# Mutating a helical minibinder against a Vibrio AAA family ATPase

The starting design was an 80-residue, three-helix minibinder. Its target was an AAA family ATPase from the Vibrio harveyi group, possibly a single domain of that protein.

Target sequence: MINELQKLIEQNAITAIIGEPCTGKSWLLSHYSDKGVMIDNRYKAMESGSGEITLDQFLEAVNSEQKFVCLDESQLYKHHHIIELAKLILPQDKKLLIVSQFEESLPLKELIQACSEQNNAPISLLRLNSWSSESASPKSFEISSISLSF

Starting binder: MSMQEKFRRRYRRYMEIYEELVERPEDDRLFEMFFDFYLGLRYLHNGQIDTFDEYDREIAKERYIEVEEALDRVKRLRAQ

Folding the sequences together gives this model.
Amino acid sequence: MINELQKLIEQNAITAIIGEPCTGKSWLLSHYSDKGVMIDNRYKAMESGSGEITLDQFLEAVNSEQKFVCLDESQLYKHHHIIELAKLILPQDKKLLIVSQFEESLPLKELIQACSEQNNAPISLLRLNSWSSESASPKSFEISSISLSF
Amino acid sequence: MSMQEKFRRRYRRYMEIYEELVERPEDDRLFEMFFDFYLGLRYLHNGQIDTFDEYDREIAKERYIEVEEALDRVKRLRAQ
């Protein structure tokens, strides 16, 4: 399970991880907490205007030596912030992990366009369906690729 | 599954977790689960409610008031 998911993440510039609460999104991200910049404003979410990736977070993502940037609970953020983050880090050969509860919350067309401007690479989609408490890992998932097409 | 159906199912789970959390407000893992559902419900209400049928939209507006009240109560209980 984890090795298969890591191969997916490492093969693509952008990986979107989609799942309902309690399906293992945070468990998967925990394997990248020491390999990447983590952006997660969930506890600011109760205030108006909480859809911001802050300037300090943008600067950390750009200036870090780490090759991964992880955006958790990405349905919180304004689309143009997500797109700008991608546009800033992809030219540095960094990888973006975007985690959301809703596939519909992601500006996928614009993210694919940002990938195309660098490498014409698709976005990998990982949908987590259920959690196994017995194995302390995701029980089932789906993988797909999304690219621009005519 | 439609966004309005997602709202109804998540609201149900959120309120079930709320009932447990009122009895064990100090349980950090239960609160994290509760808050994950809150974030999803907030997105559905604030960003997707215009996609609901008129009947479900009015119900969702009223239920979302309860969602915010439940969060406020849980926060007060955890501060004690």
């Amino acid at each position: 399970m984890i090795n298969e998911l890591q191969k997916l993440i490492e093969q693509n510039a952008i990986t979107a991880i989609i799942g309902e609460p309690c399906t293992g999104k945070s468990w998967l991200l925990s394997h990248y907490s020491d390999k990447g910049v983590m952006i997660d404003n969930r506890y600011k979410a109760m205030e108006s205007g909480s859809g911001e990736i802050t300037l300090d977070q943008f600067l950390e993502a750009v200036n870090s030596e780490q090759k991964f940037v992880c955006l958790d609970e990405s349905q919180l953020y304004k689309h143009h912030h997500i797109i700008e983050l991608a546009k800033l880090i992809l030219p540095q050969d960094k990888k973006l992990l975007i985690v959301s509860q809703f596939e519909e919350s992601l500006p996928l067309k614009e993210l694919i366009q940002a990938c195309s401007e660098q490498n014409n690479a698709p976005i990998s989609l990982l949908r987590l369906n259920s959690w196994s408490s017995e194995s302390a890992s995701p029980k089932s998932f789906e993988i797909s690729s999304i690219s621009l097409s005519f | 599954m439609s966004m309005q159906e997602k709202f109804r199912r998540r609201y149900r789970r959120y309120m079930e977790i709320y009932e447990e959390l009122v009895e064990r407000p100090e349980d950090d893992r239960l609160f994290e689960m509760f808050f994950d559902f809150y974030l999803g419900l907030r997105y559905l209400h604030n960003g997707q409610i215009d996609t609901f049928d008129e009947y479900d939209r009015e119900i969702a507006k009223e239920r979302y008031i309860e969602v915010e009240e439940a969060l406020d109560r849980v926060k007060r209980l955890r501060a004690q």

The binder's second helix supplied most of the interface, reaching from the target's Arg42, Tyr43 and Met46 to its Pro21, Gln101 and Phe102. The first helix met target Glu20, Gln101, Phe102 and Glu104, while the third rested on target Met46. Both chains had residues named Arg42 and Tyr43, so the chain matters when reading those names.

Nothing was tested at the bench: all structures and effects on binding came from computation. Each mutant was made from the best design so far and compared with it.

## 1. F35E, L39H and Y43V

These mutations all fell in helix 2. Binder Phe35 had packed against target Arg42, Tyr43 and Met46, Leu39 against target Arg42 and Glu73, and binder Tyr43 against target Gln75, Phe102 and Ser105.

The mutant was predicted to be severely damaging and was dropped. No reliable binding geometry emerged, perhaps because so much nonpolar surface disappeared at once.

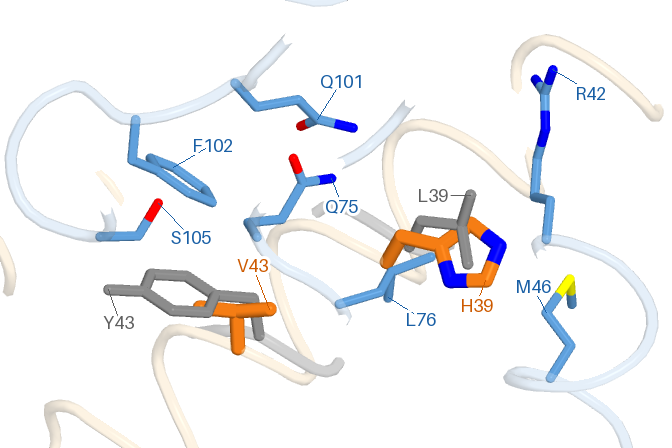
L39H and Y43V near target Arg42, Gln75 and Phe102, with old side chains gray, new ones orange and target residues blue. Only one of the repeated predictions is pictured each time, with dashes for its possible hydrogen bonds; the description keeps to bonds found in a majority of the models.

## 2. M3F, L39P and L44N

Binder Met3 lay against target Glu104, Leu39 against target Arg42 and Glu73, and Leu44 against target Phe102.

Replacing them was expected to reduce affinity, so the starting design stayed. The binder shifted: Phe3 added target Phe102, Pro39 met target Glu73 and Leu76, and Asn44 hydrogen-bonded to the backbone of target Gln75. Proline may have strained helix 2, although its effect was not isolated.

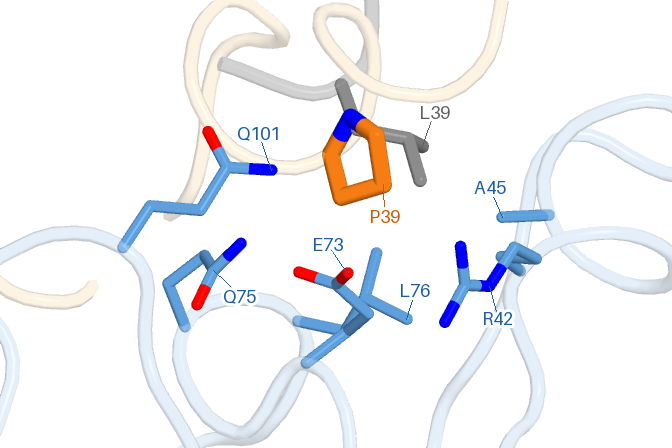
L39P beside target Arg42, Glu73 and Leu76.

## 3. R10Y and R42L

In helix 1, binder Arg10 formed a salt bridge with target Glu20, hydrogen-bonded to Gln101 and touched Phe102. Binder Arg42 packed against target Ala45 and hydrogen-bonded to its backbone.

This pair was predicted to strengthen binding and became the best design so far. Tyr10 kept the hydrogen bond while lying against target Glu20, Pro21 and Phe102, and binder Arg9 took over the salt bridge. Leu42 only grazed the target. A ring with a polar tip plausibly suited this mixed surface, though the two mutations shared the credit.

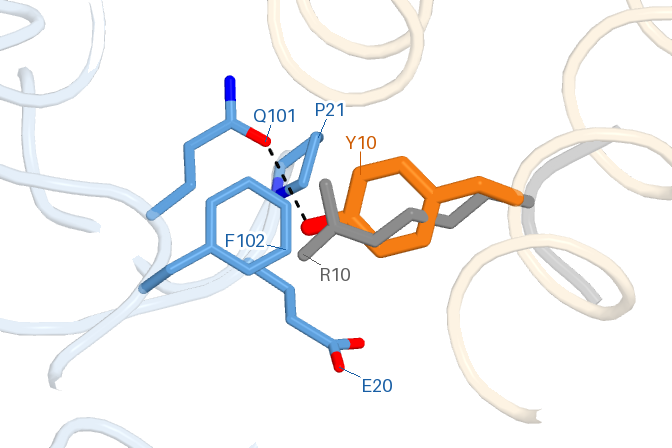
R10Y among target Glu20, Pro21, Gln101 and Phe102.

## 4. R13Q, L39V and L42F

Binder Arg13 had no lasting partner. Leu39 touched target Arg42, Glu73 and Leu76, while Leu42 brushed target Ala45, Gly49 and Leu76.

The combination was predicted to be harmless, with no clear gain, and was not kept. Gln13 stayed unengaged. Val39 and Phe42 both reached target Met46, but binder Leu71 lost it, suggesting that packing was merely redistributed.

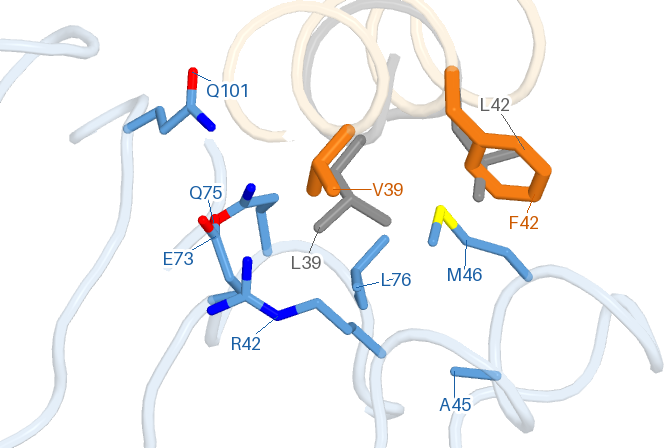
L39V and L42F near target Met46, Glu73 and Leu76.

## 5. L39V and L71Y

Binder Leu39, against target Arg42, Glu73 and Leu76, was shortened again. Leu71, which touched target Met46 from helix 3, became tyrosine.

The mutations were predicted to be harmful and were discarded. Val39 touched target Met46 and Leu76, while Tyr71 found no steady partner. Since Val39 had been tolerated in mutant 4, suspicion fell on the tyrosine or on the absence of Phe42.

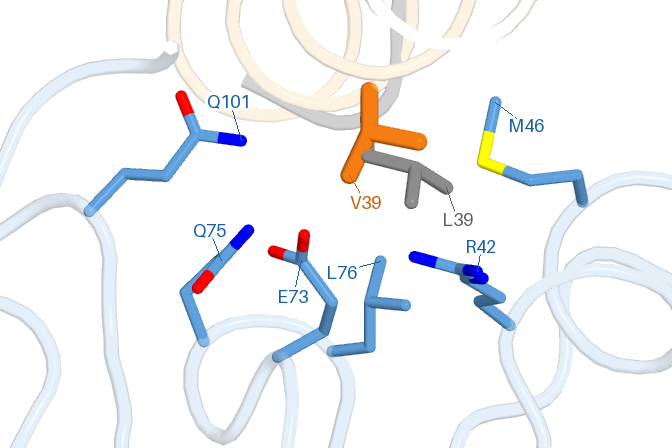
L39V near target Arg42, Met46 and Leu76.

## 6. M1S, M3L and F35R

Binder Met1 made no regular contact, Met3 touched target Glu104, and Phe35 covered target Arg42, Tyr43 and Met46.

Together these mutations were expected to enhance affinity, and all were carried forward. Ser1 remained free and Leu3 kept the Glu104 contact. Arg35 packed against target Arg42 and Met46 despite sharing the former's charge. Binder Phe31 now settled onto target Tyr43 and Met46, and binder Lys75 hydrogen-bonded to the Met46 backbone. Removing the ring at 35 may have made room for Phe31.

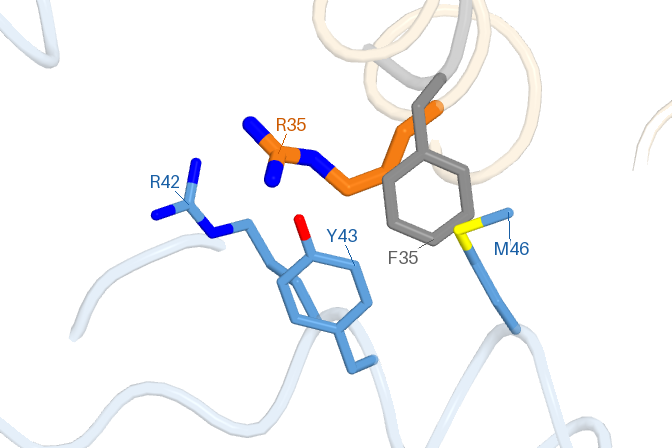
F35R facing target Arg42, Tyr43 and Met46.

## 7. F31L and L44Y

Binder Phe31 lay on target Tyr43 and Met46, and Leu44 on target Phe102.

Changing both was predicted to weaken binding, and neither change was retained. Tyr44 still touched Phe102, but Leu31 made no steady contact. Leucine may have been too short to replace the ring.

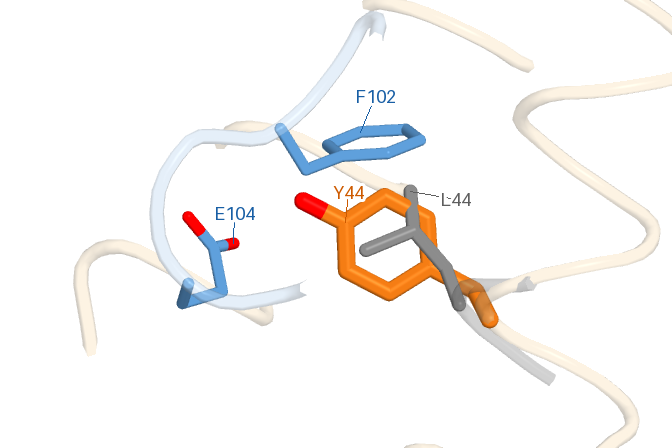
L44Y beside target Phe102 and Glu104.

## 8. R9H, R35F and L44Y

Binder Arg9 formed a salt bridge with target Glu20, Arg35 touched target Arg42 and Met46, and Leu44 met target Phe102.

A large loss of affinity was predicted, and the mutant was set aside. His9 hydrogen-bonded to Glu20, Tyr44 stayed on Phe102, and Phe35 regained its original partners. Binder Phe31 and Leu3 lost their packing, hinting that the restored ring carried a cost for other residues.

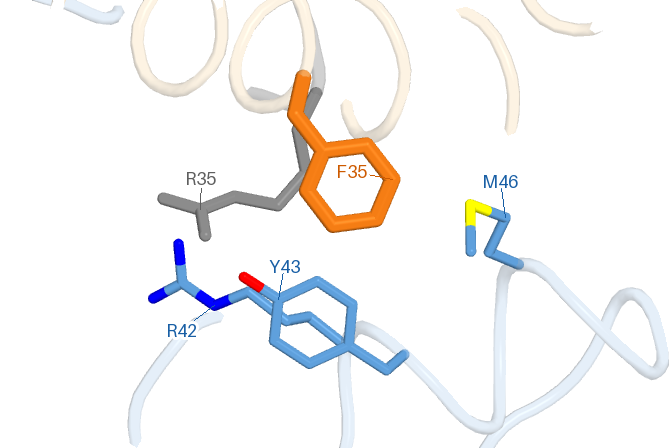
R35F against target Arg42, Tyr43 and Met46.

## 9. R35F and D50P

Binder Arg35, next to target Arg42 and Met46, again became phenylalanine. Asp50, in helix 2, had no consistent target contact.

This pair was predicted to be damaging and went no further. Pro50 remained unengaged, while Phe35 covered target Arg42, Tyr43 and Met46, and binder Phe31 again lost its hold. The rings seemed to compete, although proline could also have disturbed the helix.

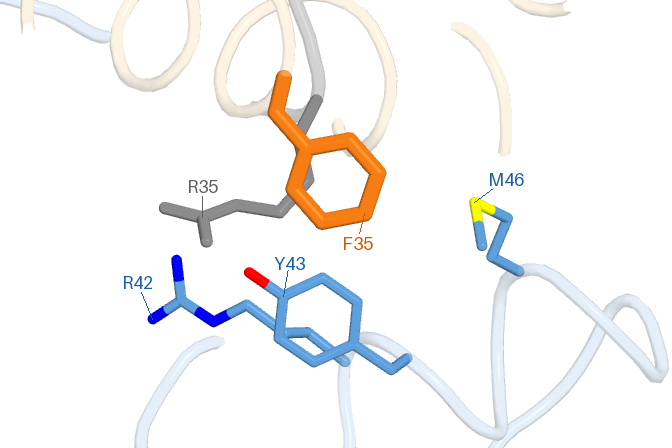
R35F near target Arg42, Tyr43 and Met46.

## 10. Y10R and R35Y

Binder Tyr10 lay against target Glu20, Pro21 and Phe102 and hydrogen-bonded to Gln101. Arg35 touched target Arg42 and Met46.

The mutant was expected to reduce affinity and was not adopted. Arg10 restored its Glu20 salt bridge but missed Pro21. Tyr35 packed like phenylalanine and hydrogen-bonded to the backbone of target Arg42, while binder Phe31 disengaged. The new polar contacts apparently did not repay the lost packing.

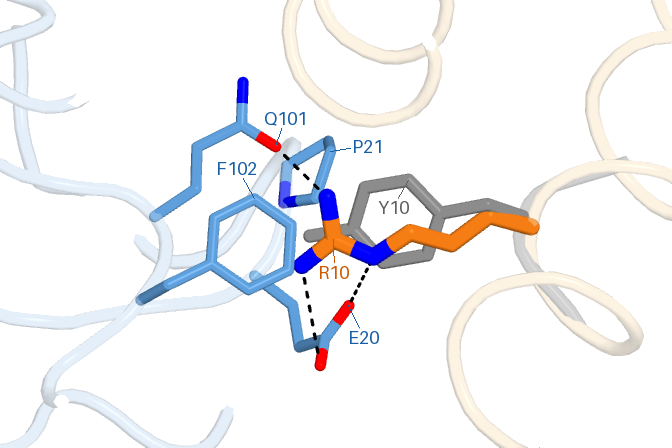
Y10R among target Glu20, Pro21, Gln101 and Phe102.

## 11. D36S, I65V and R73Y

Binder Asp36 touched target Pro21, made a backbone hydrogen bond with Gln101 and a salt bridge with target Arg42, and sat near the like-charged Glu73. Binder Ile65 and Arg73 had no steady partners.

These mutations were predicted to be tolerated without benefit, leaving mutant 6 in place. Val65 and Tyr73 stayed unengaged, and Ser36 preserved the Pro21 and Gln101 contacts. Losing an attraction and a repulsion together may have roughly balanced out.

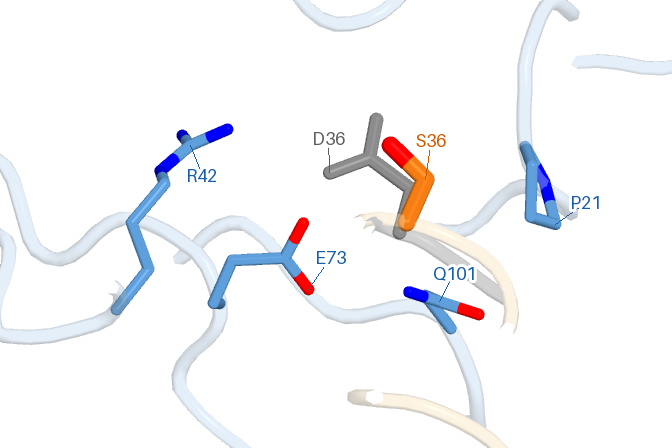
D36S near target Pro21, Arg42, Glu73 and Gln101.

## 12. R9N, F37Y and L71V

Binder Arg9 paired with target Glu20, Phe37 lay on target Pro21, and Leu71 touched target Met46.

The trio was predicted to be harmless but no improvement, and was not kept. Tyr37 and Val71 retained their partners. Asn9 lost contact, but binder Arg13, a helical turn away, picked up the Glu20 salt bridge and probably compensated.

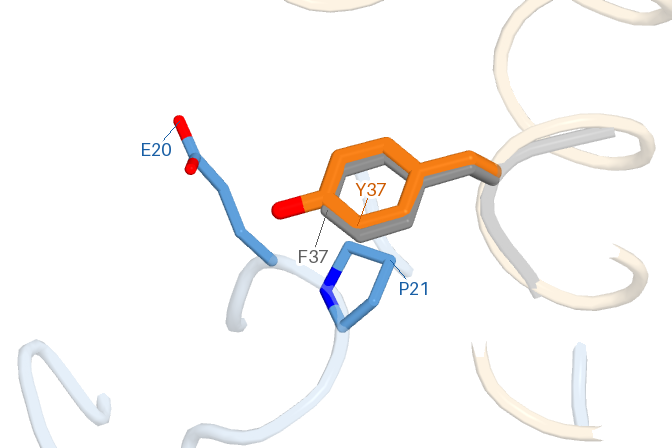
F37Y beside target Glu20 and Pro21.

## 13. L3F, Y10F and Y38Q

Binder Leu3 touched target Glu104, and Tyr38 touched target Met46. Tyr10 hydrogen-bonded to target Gln101 while packing against Glu20, Pro21 and Phe102.

Binding was predicted to weaken sharply, so the mutant was dropped. Each new side chain kept its packing partners, but Phe10, lacking a hydroxyl, lost the hydrogen bond. That may have mattered, though binder Phe31 and Lys75 also lost interactions around target Met46.

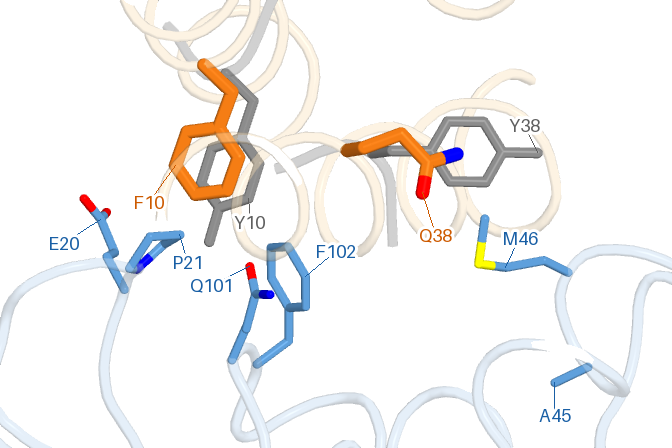
Y10F and Y38Q with target Pro21, Met46, Gln101 and Phe102.

## 14. Y10S, R35Y and L39F

Binder Tyr10 bridged target Glu20, Pro21, Gln101 and Phe102. Arg35 and Leu39 both touched target Arg42, and also met Met46 and Glu73, respectively.

This set was predicted to be very harmful and was discarded. Ser10 lost contact, suggesting that a hydroxyl needed the ring's reach. Phe39 traded target Glu73 for Leu76, and Tyr35 took target Tyr43 and Met46 as binder Phe31 withdrew.

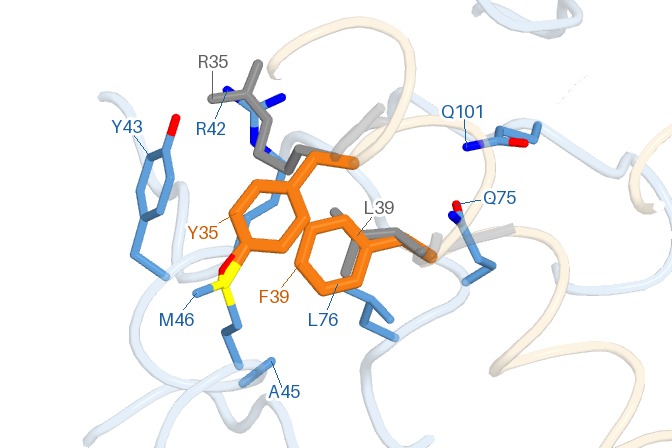
L39F and R35Y near target Arg42, Tyr43, Met46 and Leu76.

## 15. K6Y, R35L and L42R

Binder Lys6 rested on target Phe102, Arg35 on target Arg42 and Met46, and Leu42 on target Gly49.

The mutant was expected to reduce affinity greatly and was not retained. Tyr6 kept Phe102, Leu35 covered target Arg42, Tyr43 and Met46, and binder Arg42 hydrogen-bonded to the backbone of target Ala45. Binder Leu3, Tyr38 and Leu39 lost packing, but the contacts did not identify a culprit.

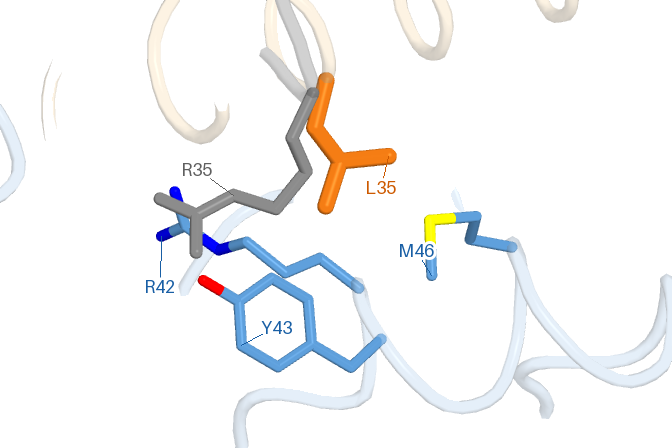
R35L facing target Arg42, Tyr43 and Met46.

## 16. G40P, Y43L and L71M

Binder Gly40 brushed target Gln75, Gln101 and Phe102. Binder Tyr43 packed against target Gln75, Phe102 and Ser105, and Leu71 against target Met46.

The predicted damage was severe, and the mutations were abandoned. The binder could not be placed with confidence. A mid-helix proline and the loss of the tyrosine ring were both plausible causes.

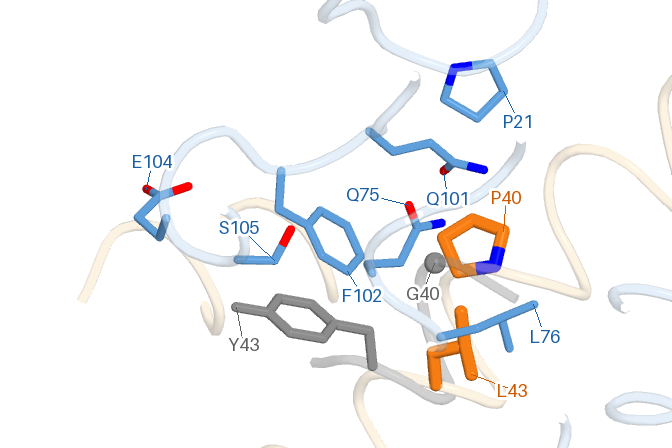
Y43L and G40P near target Gln75, Gln101, Phe102 and Ser105.

## 17. R35L, D36S and G47D

Binder Arg35 touched target Met46 and the like-charged Arg42. Asp36 lay between target Arg42 and Glu73, contacting Pro21 and Gln101, while Gly47 had no regular partner.

These mutations were predicted to be advantageous, giving a new best design so far. Leu35 packed against target Tyr43 and Met46 without displacing binder Phe31. Ser36 kept Pro21 and Gln101, and Asp47 grazed target Gln75. Binder Glu32 gained a salt bridge with target Arg42 and a hydrogen bond with target Tyr43. Relief of like-charge pairs may have helped, but Leu35 and Ser36 had each appeared before without a gain, so context evidently mattered.

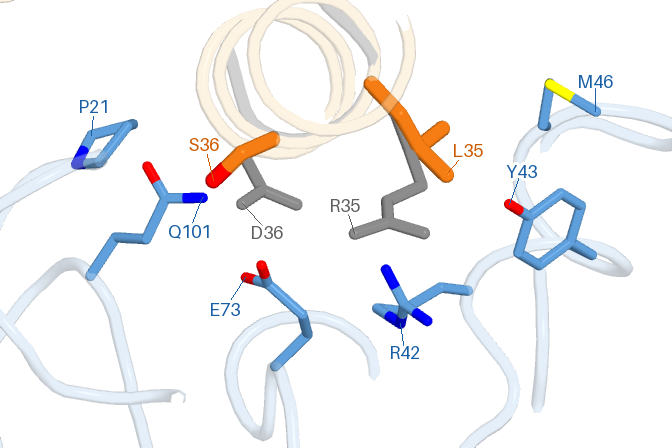
D36S and R35L among target Pro21, Arg42, Tyr43, Met46 and Glu73.

## 18. Y43M, D47N and L71H

Binder Tyr43 packed against target Gln75, Phe102 and Ser105 and hydrogen-bonded to the Ser105 backbone. Asp47 skimmed target Gln75, and Leu71 touched target Met46.

Replacing them was predicted to weaken binding substantially, so mutant 17 stayed. Met43 lost Ser105, Asn47 still skimmed Gln75, and His71 scarcely reached Met46. Binder Phe31's packing and Glu32's salt bridge also vanished. Every replacement of binder Tyr43 had accompanied a large predicted loss, suggesting an anchoring role, though it was never changed alone.

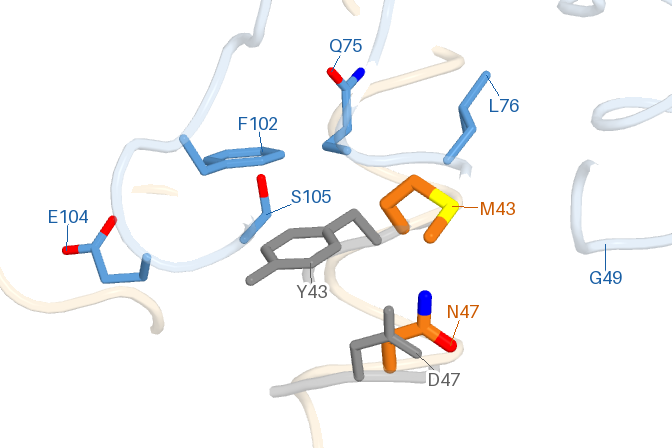
Y43M and D47N near target Gln75, Phe102 and Ser105.

## 19. S2N and L39Y

Binder Ser2 lightly touched target Glu104, and Leu39 packed against target Arg42 and Glu73.

The pair was predicted to be harmful and was not kept. Asn2 behaved like serine. Tyr39 added target Met46, Leu76 and a hydrogen bond to the target's Arg42 backbone, yet binder Phe31 lost its packing. The larger ring may have enriched one site at another's expense.

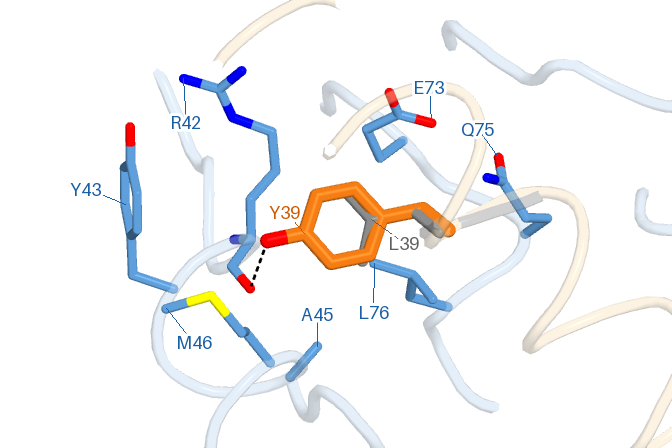
L39Y near target Arg42, Met46, Glu73 and Leu76.

## What the predictions favored

Mutant 17 was the best overall, carrying M1S, M3L, R10Y, F35L, D36S, R42L and G47D. It had a confidently modelled interface and was predicted to bind far more strongly than the starting design.

Final binder: SSLQEKFRRYYRRYMEIYEELVERPEDDRLFEMFLSFYLGLLYLHNDQIDTFDEYDREIAKERYIEVEEALDRVKRLRAQ

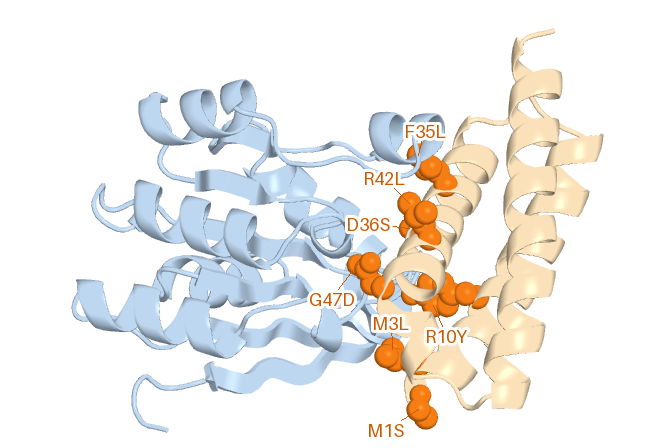
The final complex, with the target pale blue, the binder pale orange and side chains that differ from the start as orange spheres.

The predictions favored tyrosines at binder positions 10 and 43, each combining packing with a hydrogen bond, to target Gln101 and Ser105 respectively. Both lay against target Phe102, as did binder Leu44. Target Tyr43 and Met46 were best served by phenylalanine at binder position 31 and a non-aromatic neighbor at 35, with leucine at 39 and an aliphatic residue at 71 nearby.

Around these, the favored design placed an arginine from helix 1 by target Glu20, Glu32 by target Arg42, and a small neutral residue at 36 and a ring at 37 by target Pro21.

The predictions disfavored mutants that replaced either tyrosine, put proline into helix 2, or introduced rings at binder positions 35, 39 or 71. Because mutations always came in groups, these remained inferences about individual residues. The recurring lesson was to check what a new side chain displaced as well as what it touched.